Engineer: How does a nanobody cover a patch of aromatic and aliphatic side chains while also satisfying the acids and amides around it? That is the problem at this site on an Xre family helix-turn-helix domain protein.

The target is: MPVKREWLKNLRMEKGYSHQEIADKLNIARTTWIGYENGYRTPRGKTAIRIANLLDFPVELFFYTDVRDSQIKRDVL

The starting nanobody is: QVQLVESGGGLVQAGGSLRLSCTASGRTSGLKSEAWFRQAPGKERDRVSAIFWGNGGTWYHDSVKGRFTISRDNAKNTVYLQMNSLKPEDTAVYYCAASDSLFVTENDGNAYWGQGTQVTVSS

Here is the predicted structure of the unmutated complex.
């Protein structure tokens, strides 16, 4: 299951953009933007940077993996 | 429940420095990010800098890049904002915020906020 990017939704709303308005500013489809917010799509390269600059956040958040949610087997003695 | 307590505000002349501290207490294990916001009289509250706990990544508003540094002491559950080369435009109440989101926002219904600390920069 994809992890929703609630932080991205919150940032869009903090700037006062609708889904359509932010999609228009980025010259992408509205459904593409919704995919970014819902975690089904991840923007590539320059598009990720454009979004981060538009909404004022560190671009690395698109690619963050919370290691606390991962199952990591450790060798046990 | 998480409680945030800011300290380190005060009056300083332009060009001076201050270091703000924000100590978190309570059930902090779910927090993923902290930030400093500021609000000048008659203005909306703006994010100044942020840090997220997983990899220590940071973000700075363009108006403070090169002058402000955010850092975290995990042992003390404390986030710092080192403010150098202060300008009168930096005068505001500074708020610490923390969230279980990767990047704390003002409209995050689960964010925790401190009471604020006044920073005044005289010319």
């Amino acid at each position: 299951m994809p992890v929703k990017r609630e932080w991205l939704k919150n940032l869009r709303m903090e700037k006062g953009y609708s889904h359509q308005e932010i999609a228009d500013k980025l010259n992408i489809a509205r459904t593409t933007w919704i995919g970014y917010e819902n975690g089904y799509r991840t923007p590539r390269g320059k598009t990720a940077i454009r979004i981060a600059n538009l909404l004022d956040f560190p671009v690395e958040l698109f690619f963050y993996t919370d290691v606390r949610d991962s199952q990591i087997k450790r060798d046990v003695l | 429940q998480v409680q945030l307590v800011e300290s380190g505000g005060g009056l300083v002349q332009a060009g001076g420095s201050l270091r703000l501290s924000c100590t978190a207490s309570g059930r902090t294990s779910g927090l993923k990010s902290e930030a400093w916001f500021r609000q000048a009289p008659g203005k909306e509250r703006d994010r100044v800098s942020a840090i997220f706990w997983g990899n220590g990544g940071t973000w700075y508003h363009d108006s403070v890049k090169g002058r402000f540094t955010i850092s975290r002491d995990n042992a003390k559950n404390t986030v710092y904002l080192q403010m150098n080369s202060l300008k009168p435009e930096d005068t505001a109440v500074y708020y610490c915020a923390a969230s279980d989101s990767l990047f704390v926002t003002e409209n995050d219904g689960n964010a925790y906020w401190g009471q604020g600390t006044q920073v005044t920069v005289s010319s």

Analyst: All structures and binding outcomes here are computed, not measured. Numbering is sequential along each chain, and substitutions always refer to the binder.

Engineer: G54 in CDR2 grazes target Y64, and L102 in CDR3 rests against target W7 and Y64. Does G54I+L102P bind more tightly than the start?

Analyst: No, it is predicted to bind less tightly, so the start stays. I54 reaches target V67, while P102 keeps only W7. Reduced cover of the Y64 ring may be the cost.

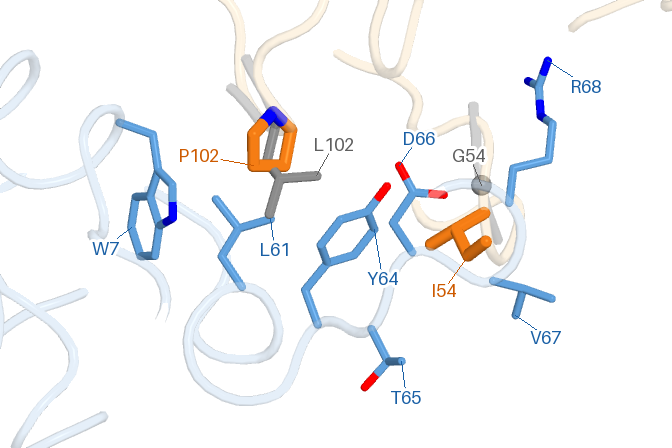
G54I+L102P near target W7, Y64 and V67, with old side chains gray, new ones orange and target residues blue. Each close-up shows one of several predicted models, with close polar atoms joined by dashes; the text goes by what most predictions agree on, which may be fewer bonds.

Engineer: Does L102V+T105W disrupt association? Both sit in CDR3, L102 against target W7 and Y64, T105 against target N10 and L11.

Analyst: Yes, predicted association is severely disrupted, and no reliable pose emerges. Valine has less reach and tryptophan may crowd the target helix, but their effects cannot be separated.

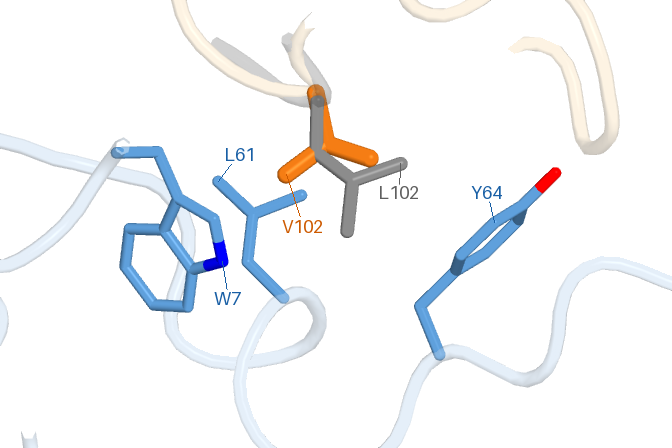
L102V laid onto the earlier pose, near target W7, L61 and Y64.

Engineer: In CDR2, F52 covers target P58, L61 and Y64, and G54 brushes Y64. How does F52T+G54I affect the thermodynamic favourability of binding?

Analyst: Computed favourability is about the same, so the start stays. T52 only skims target L61, and I54 finds no stable partner. The contacts do not explain why losing the ring costs so little.

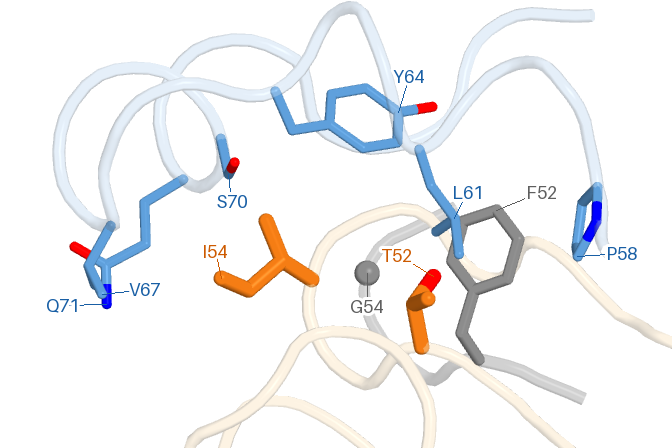
F52T+G54I near target P58, L61 and Y64.

Engineer: Does L102F+F103M favour binding or disfavour it? L102 meets target W7 and Y64, while its neighbour F103 nestles among target L11, F57, P58 and L61.

Analyst: It strongly disfavours predicted binding, leaving no dependable pose. Both replacements are hydrophobic, which suggests that shape matters here as well as greasiness.

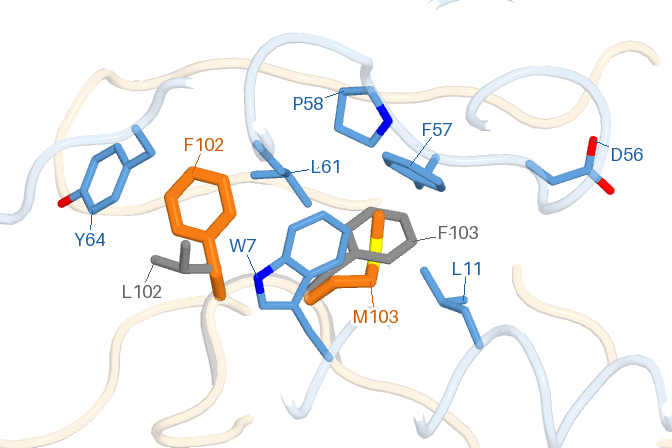
L102F+F103M laid onto the earlier pose, near target W7, L11, F57 and Y64.

Engineer: In CDR3, S101 grazes target W7, and T105 lies against target N10 and L11. Does S101L+T105R bind more tightly?

Analyst: No, it is expected to bind less tightly, and its placement is uncertain. A long, charged arginine may fit poorly beside target L11, though the leucine could also be responsible.

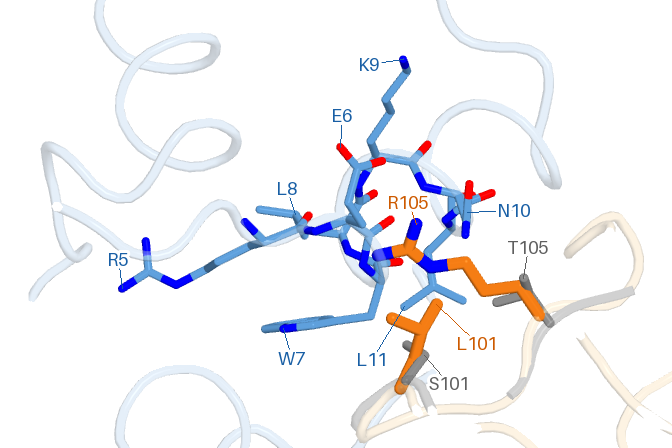
S101L+T105R laid onto the earlier pose, near target W7, N10 and L11.

Engineer: Does L102F+F103W+N107Y disrupt association? L102 touches target W7 and Y64, F103 fills the hydrophobic patch around target F57, and N107 in CDR3 hydrogen-bonds to the backbone of target N10.

Analyst: Yes, modelled association suffers greatly, with no trustworthy pose. All three side chains grow, so the loop may no longer fit against the target.

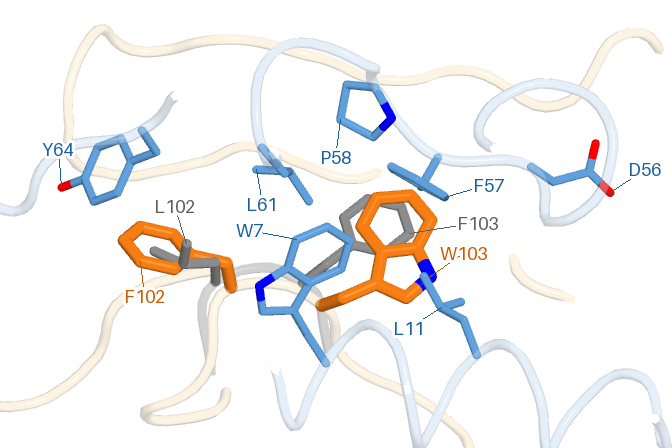
L102F and F103W laid onto the earlier pose, near target W7, F57 and Y64.

Engineer: G54 lightly touches target Y64, S101 lightly touches target W7, and L102 leans on both. How does G54I+S101N+L102P affect the favourability of binding?

Analyst: Predicted favourability goes up, making this the best design so far. I54 meets target Y64, N101 meets W7, and P102 contacts both rings. Binder W59 gains a hydrogen bond to target D56 but loses contact with F57. Since G54I+L102P alone fares worse than the start, S101N makes the difference in this setting, perhaps by seating the loop against target W7.

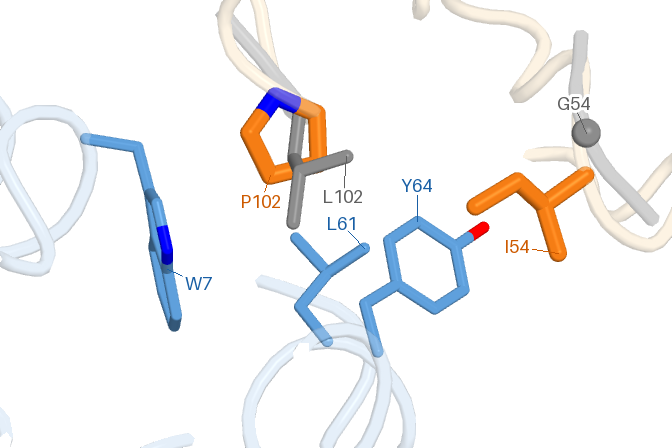
G54I and L102P near target W7, L61 and Y64.

Engineer: With those three carried forward, does I54L+T58W favour binding or disfavour it? I54 rests on target Y64, while T58, also in CDR2, has no lasting contact.

Analyst: It disfavours binding in the prediction. L54 keeps target Y64 and W58 finds no partner. Binder W59 regains target F57, but N101 loses target W7, a distant change that may explain the decline.

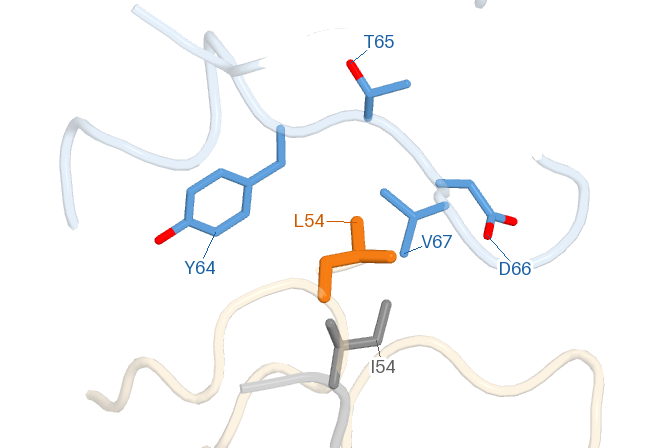
I54L near target Y64, T65, D66 and V67.

Engineer: I54 contacts target Y64, W59 in CDR2 hydrogen-bonds to target D56, and N107 to the backbone of target N10. Does I54L+W59N+N107Y bind more tightly than the best design so far?

Analyst: No, predicted binding is far weaker, and no pose is convincing. Replacing hydrogen-bonding residues in both loops plausibly removes too much support.

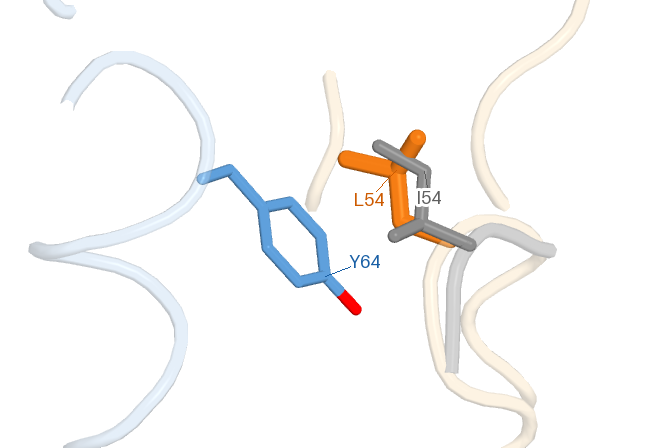
I54L laid onto the earlier pose, beside target Y64.

Engineer: Does F52T+N55P+N107G disrupt association? F52 now covers target P58 and L61, N55 in CDR2 hydrogen-bonds to target Y64, and N107 holds the backbone of target N10.

Analyst: Yes, computed association is disrupted. The pose shifts, and T52, P55 and G107 make only glancing contacts. Binder W59 loses a hydrogen bond to target D56, and N101 leaves target W7. New hydrogen bonds from T105 to target N10 and from the E106 backbone to target E14 apparently cannot compensate.

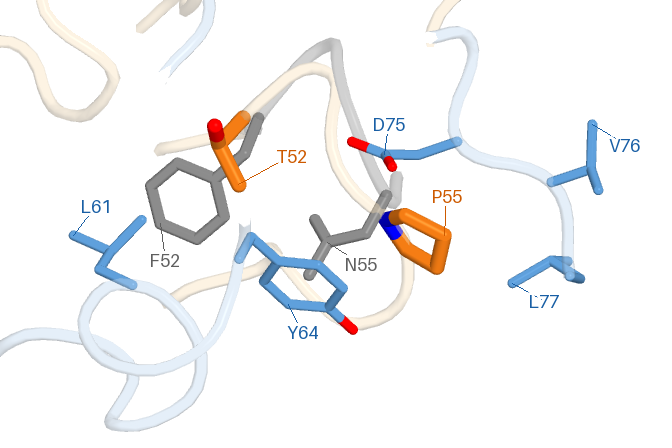
F52T and N55P near target L61, Y64 and V76, with the old binder laid onto the new pose.

Engineer: P102 sits against target W7 and Y64, and N107 bonds to target N10. How does P102L+N107S affect thermodynamic favourability?

Analyst: It drops sharply in the prediction, with no settled pose. Leucine is tolerated at 102 in the start, but the altered loop may depend on proline's rigidity, or serine may be too short to reach the target backbone.

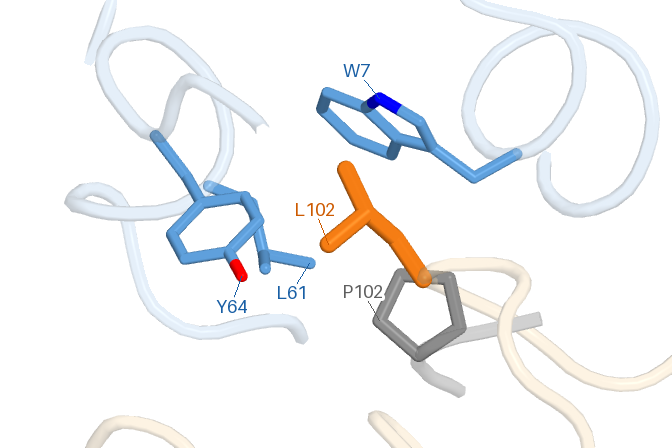
P102L near target W7, L61 and Y64.

Engineer: Does F52D+I54T+N107D favour binding or disfavour it? F52 lies on target P58 and L61, I54 on target Y64, and N107 bonds to the backbone of target N10.

Analyst: It heavily disfavours modelled binding, and the pose is unresolved. Aspartate is costly to bury and cannot donate a hydrogen bond as asparagine can. The added negative charges may also be repelled by this acidic site.

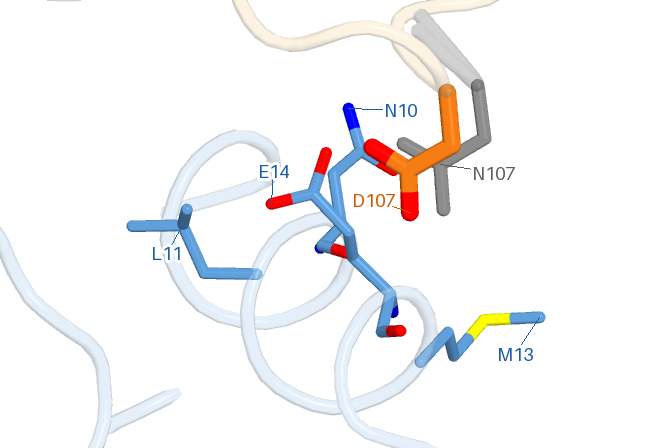
N107D laid onto the earlier pose, near target N10, M13 and E14.

Engineer: P102 contacts target W7 and Y64, while D108 in CDR3 just brushes target N10. Does P102S+D108N bind more tightly?

Analyst: No, it is predicted to bind much less tightly, without a reliable pose. Serine offers the aromatic rings less nonpolar surface and loosens the backbone, though losing the charge at 108 could matter too.

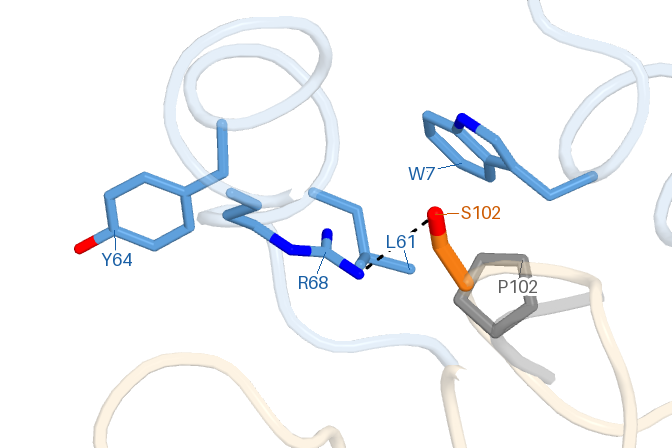
P102S near target W7, L61 and Y64.

Engineer: Does N55G+P102L+N107F disrupt association? N55 bonds to target Y64, P102 touches target W7 and Y64, and N107 bonds to target N10.

Analyst: Yes, association is expected to weaken. F107 spreads over target N10, M13 and E14, and the E106 backbone bonds to target E14. However, G55 scarcely reaches target Y64, L102 keeps only W7, and W59 loses a bond to target D56. The added surface seems a poor trade for the lost hydrogen bonds and Y64 contacts.

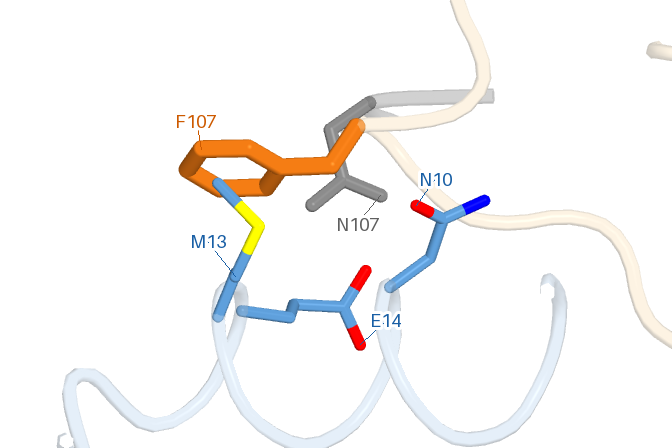
N107F near target N10, M13 and E14.

Engineer: W59 bonds to target D56, P102 meets target W7 and Y64, and F103 meets target L11, F57 and L61. How does W59R+P102V+F103L affect favourability?

Analyst: Computed favourability goes down. The binder takes a different pose, with V102 on target W7 and L61, and L103 on target W7 and L11. R59 forms a salt bridge with target E14 and bonds to the backbone of target L55 and D56, but sits near target K15. That repulsion and the loss of two aromatic side chains may outweigh the gains.

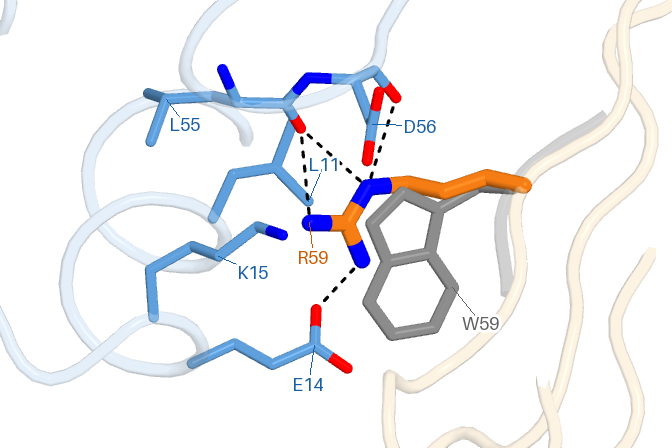
W59R near target E14, K15, L55 and D56, with the old binder laid onto the new pose.

Engineer: In CDR3, D108 only skims target N10, and N110 has no persistent contact. Does D108L+N110K favour binding or disfavour it?

Analyst: It strongly disfavours predicted binding. The new side chains remain just as peripheral, but the pose shifts, N101 leaves target W7, and N107 loses its bond to target N10. One or both positions may help hold the loop in shape.

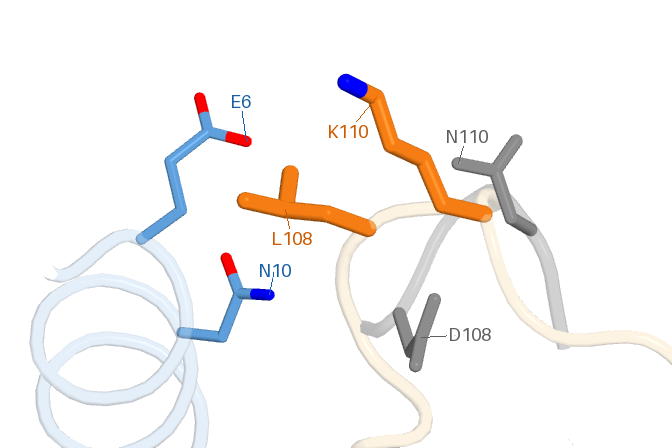
D108L+N110K with target E6 and N10.

Engineer: In CDR2, F52 rests on target P58 and L61, while G57 has no stable partner. Does F52T+G57I bind more tightly?

Analyst: Yes, it is predicted to bind far more tightly and becomes the best design so far. I57 covers target P58, E60 and L61, while T52 takes over target Y64 from I54. Binder W59 regains target F57. Earlier designs containing F52T bring no gain, which points toward I57, but the smaller threonine may make room for it, so the credit belongs to the pair.

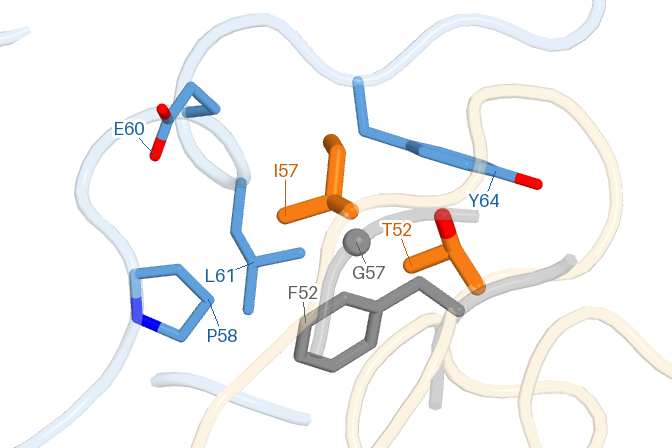
F52T+G57I near target P58, E60, L61 and Y64.

Engineer: In that design, I54 lies against target R68, P102 against target W7 and Y64, and N107 bonds to target N10. Does I54S+P102E+N107G disrupt association?

Analyst: Yes, modelled association is badly disrupted, and no credible pose remains. Likely contributors are a charge beside the aromatic rings, lost nonpolar surface at 54 and the missing amide at 107.

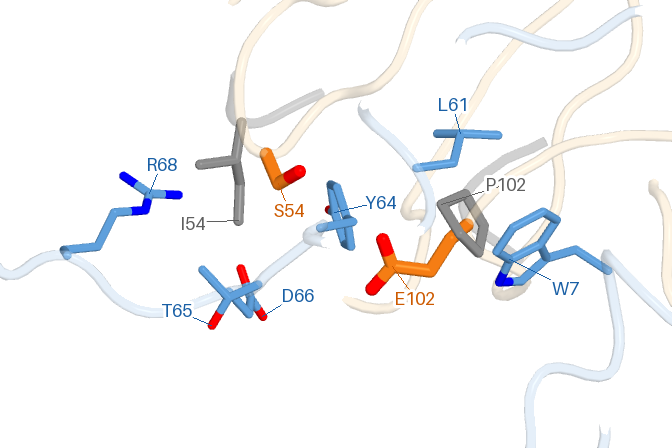
I54S and P102E laid onto the earlier pose, near target W7, Y64 and R68.

Engineer: Which design is best overall?

Analyst: The one carrying F52T+G54I+G57I+S101N+L102P, which has a confidently modelled interface and is predicted to bind far better than the start.

Its sequence is: QVQLVESGGGLVQAGGSLRLSCTASGRTSGLKSEAWFRQAPGKERDRVSAITWINGITWYHDSVKGRFTISRDNAKNTVYLQMNSLKPEDTAVYYCAASDNPFVTENDGNAYWGQGTQVTVSS

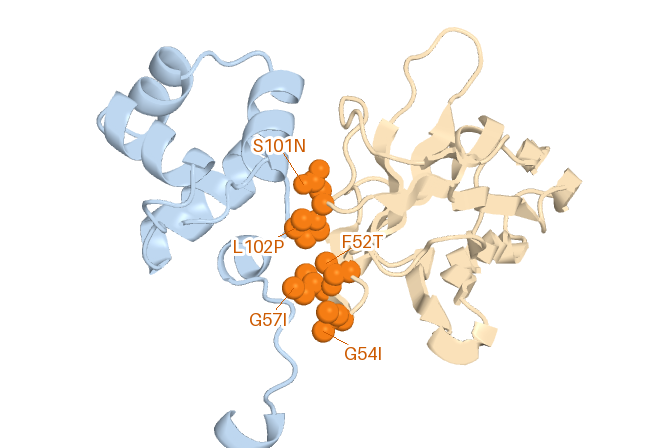
The whole final complex, with the target pale blue, the binder pale orange and side chains that differ from the start as orange spheres.

Engineer: So what does this target want from a binder?

Analyst: The predictions favour closely fitted nonpolar cover at the centre. Binder F103 supplies a ring for target L11, F57, P58 and L61, and a branched I57, paired with a small T52, extends that cover. Target W7 and Y64 suit a compact P102 when N101 accompanies it, with K32 and T52 also against target Y64 and I54 against target R68.

Around the edge, they favour specific polar partners: W59 hydrogen-bonding to target D56, N107 to the backbone of target N10, and a modest T105 beside target N10 and L11. Framework R47 keeps a salt bridge with target E14, though no substitution tests it.

They count against designs that add bulk at 103 or 105, put acids against the hydrophobic patch, give up the amide at 107, or alter 108 and 110 together. Because these substitutions come in combinations, each warning is firmer for the combination than for any single position.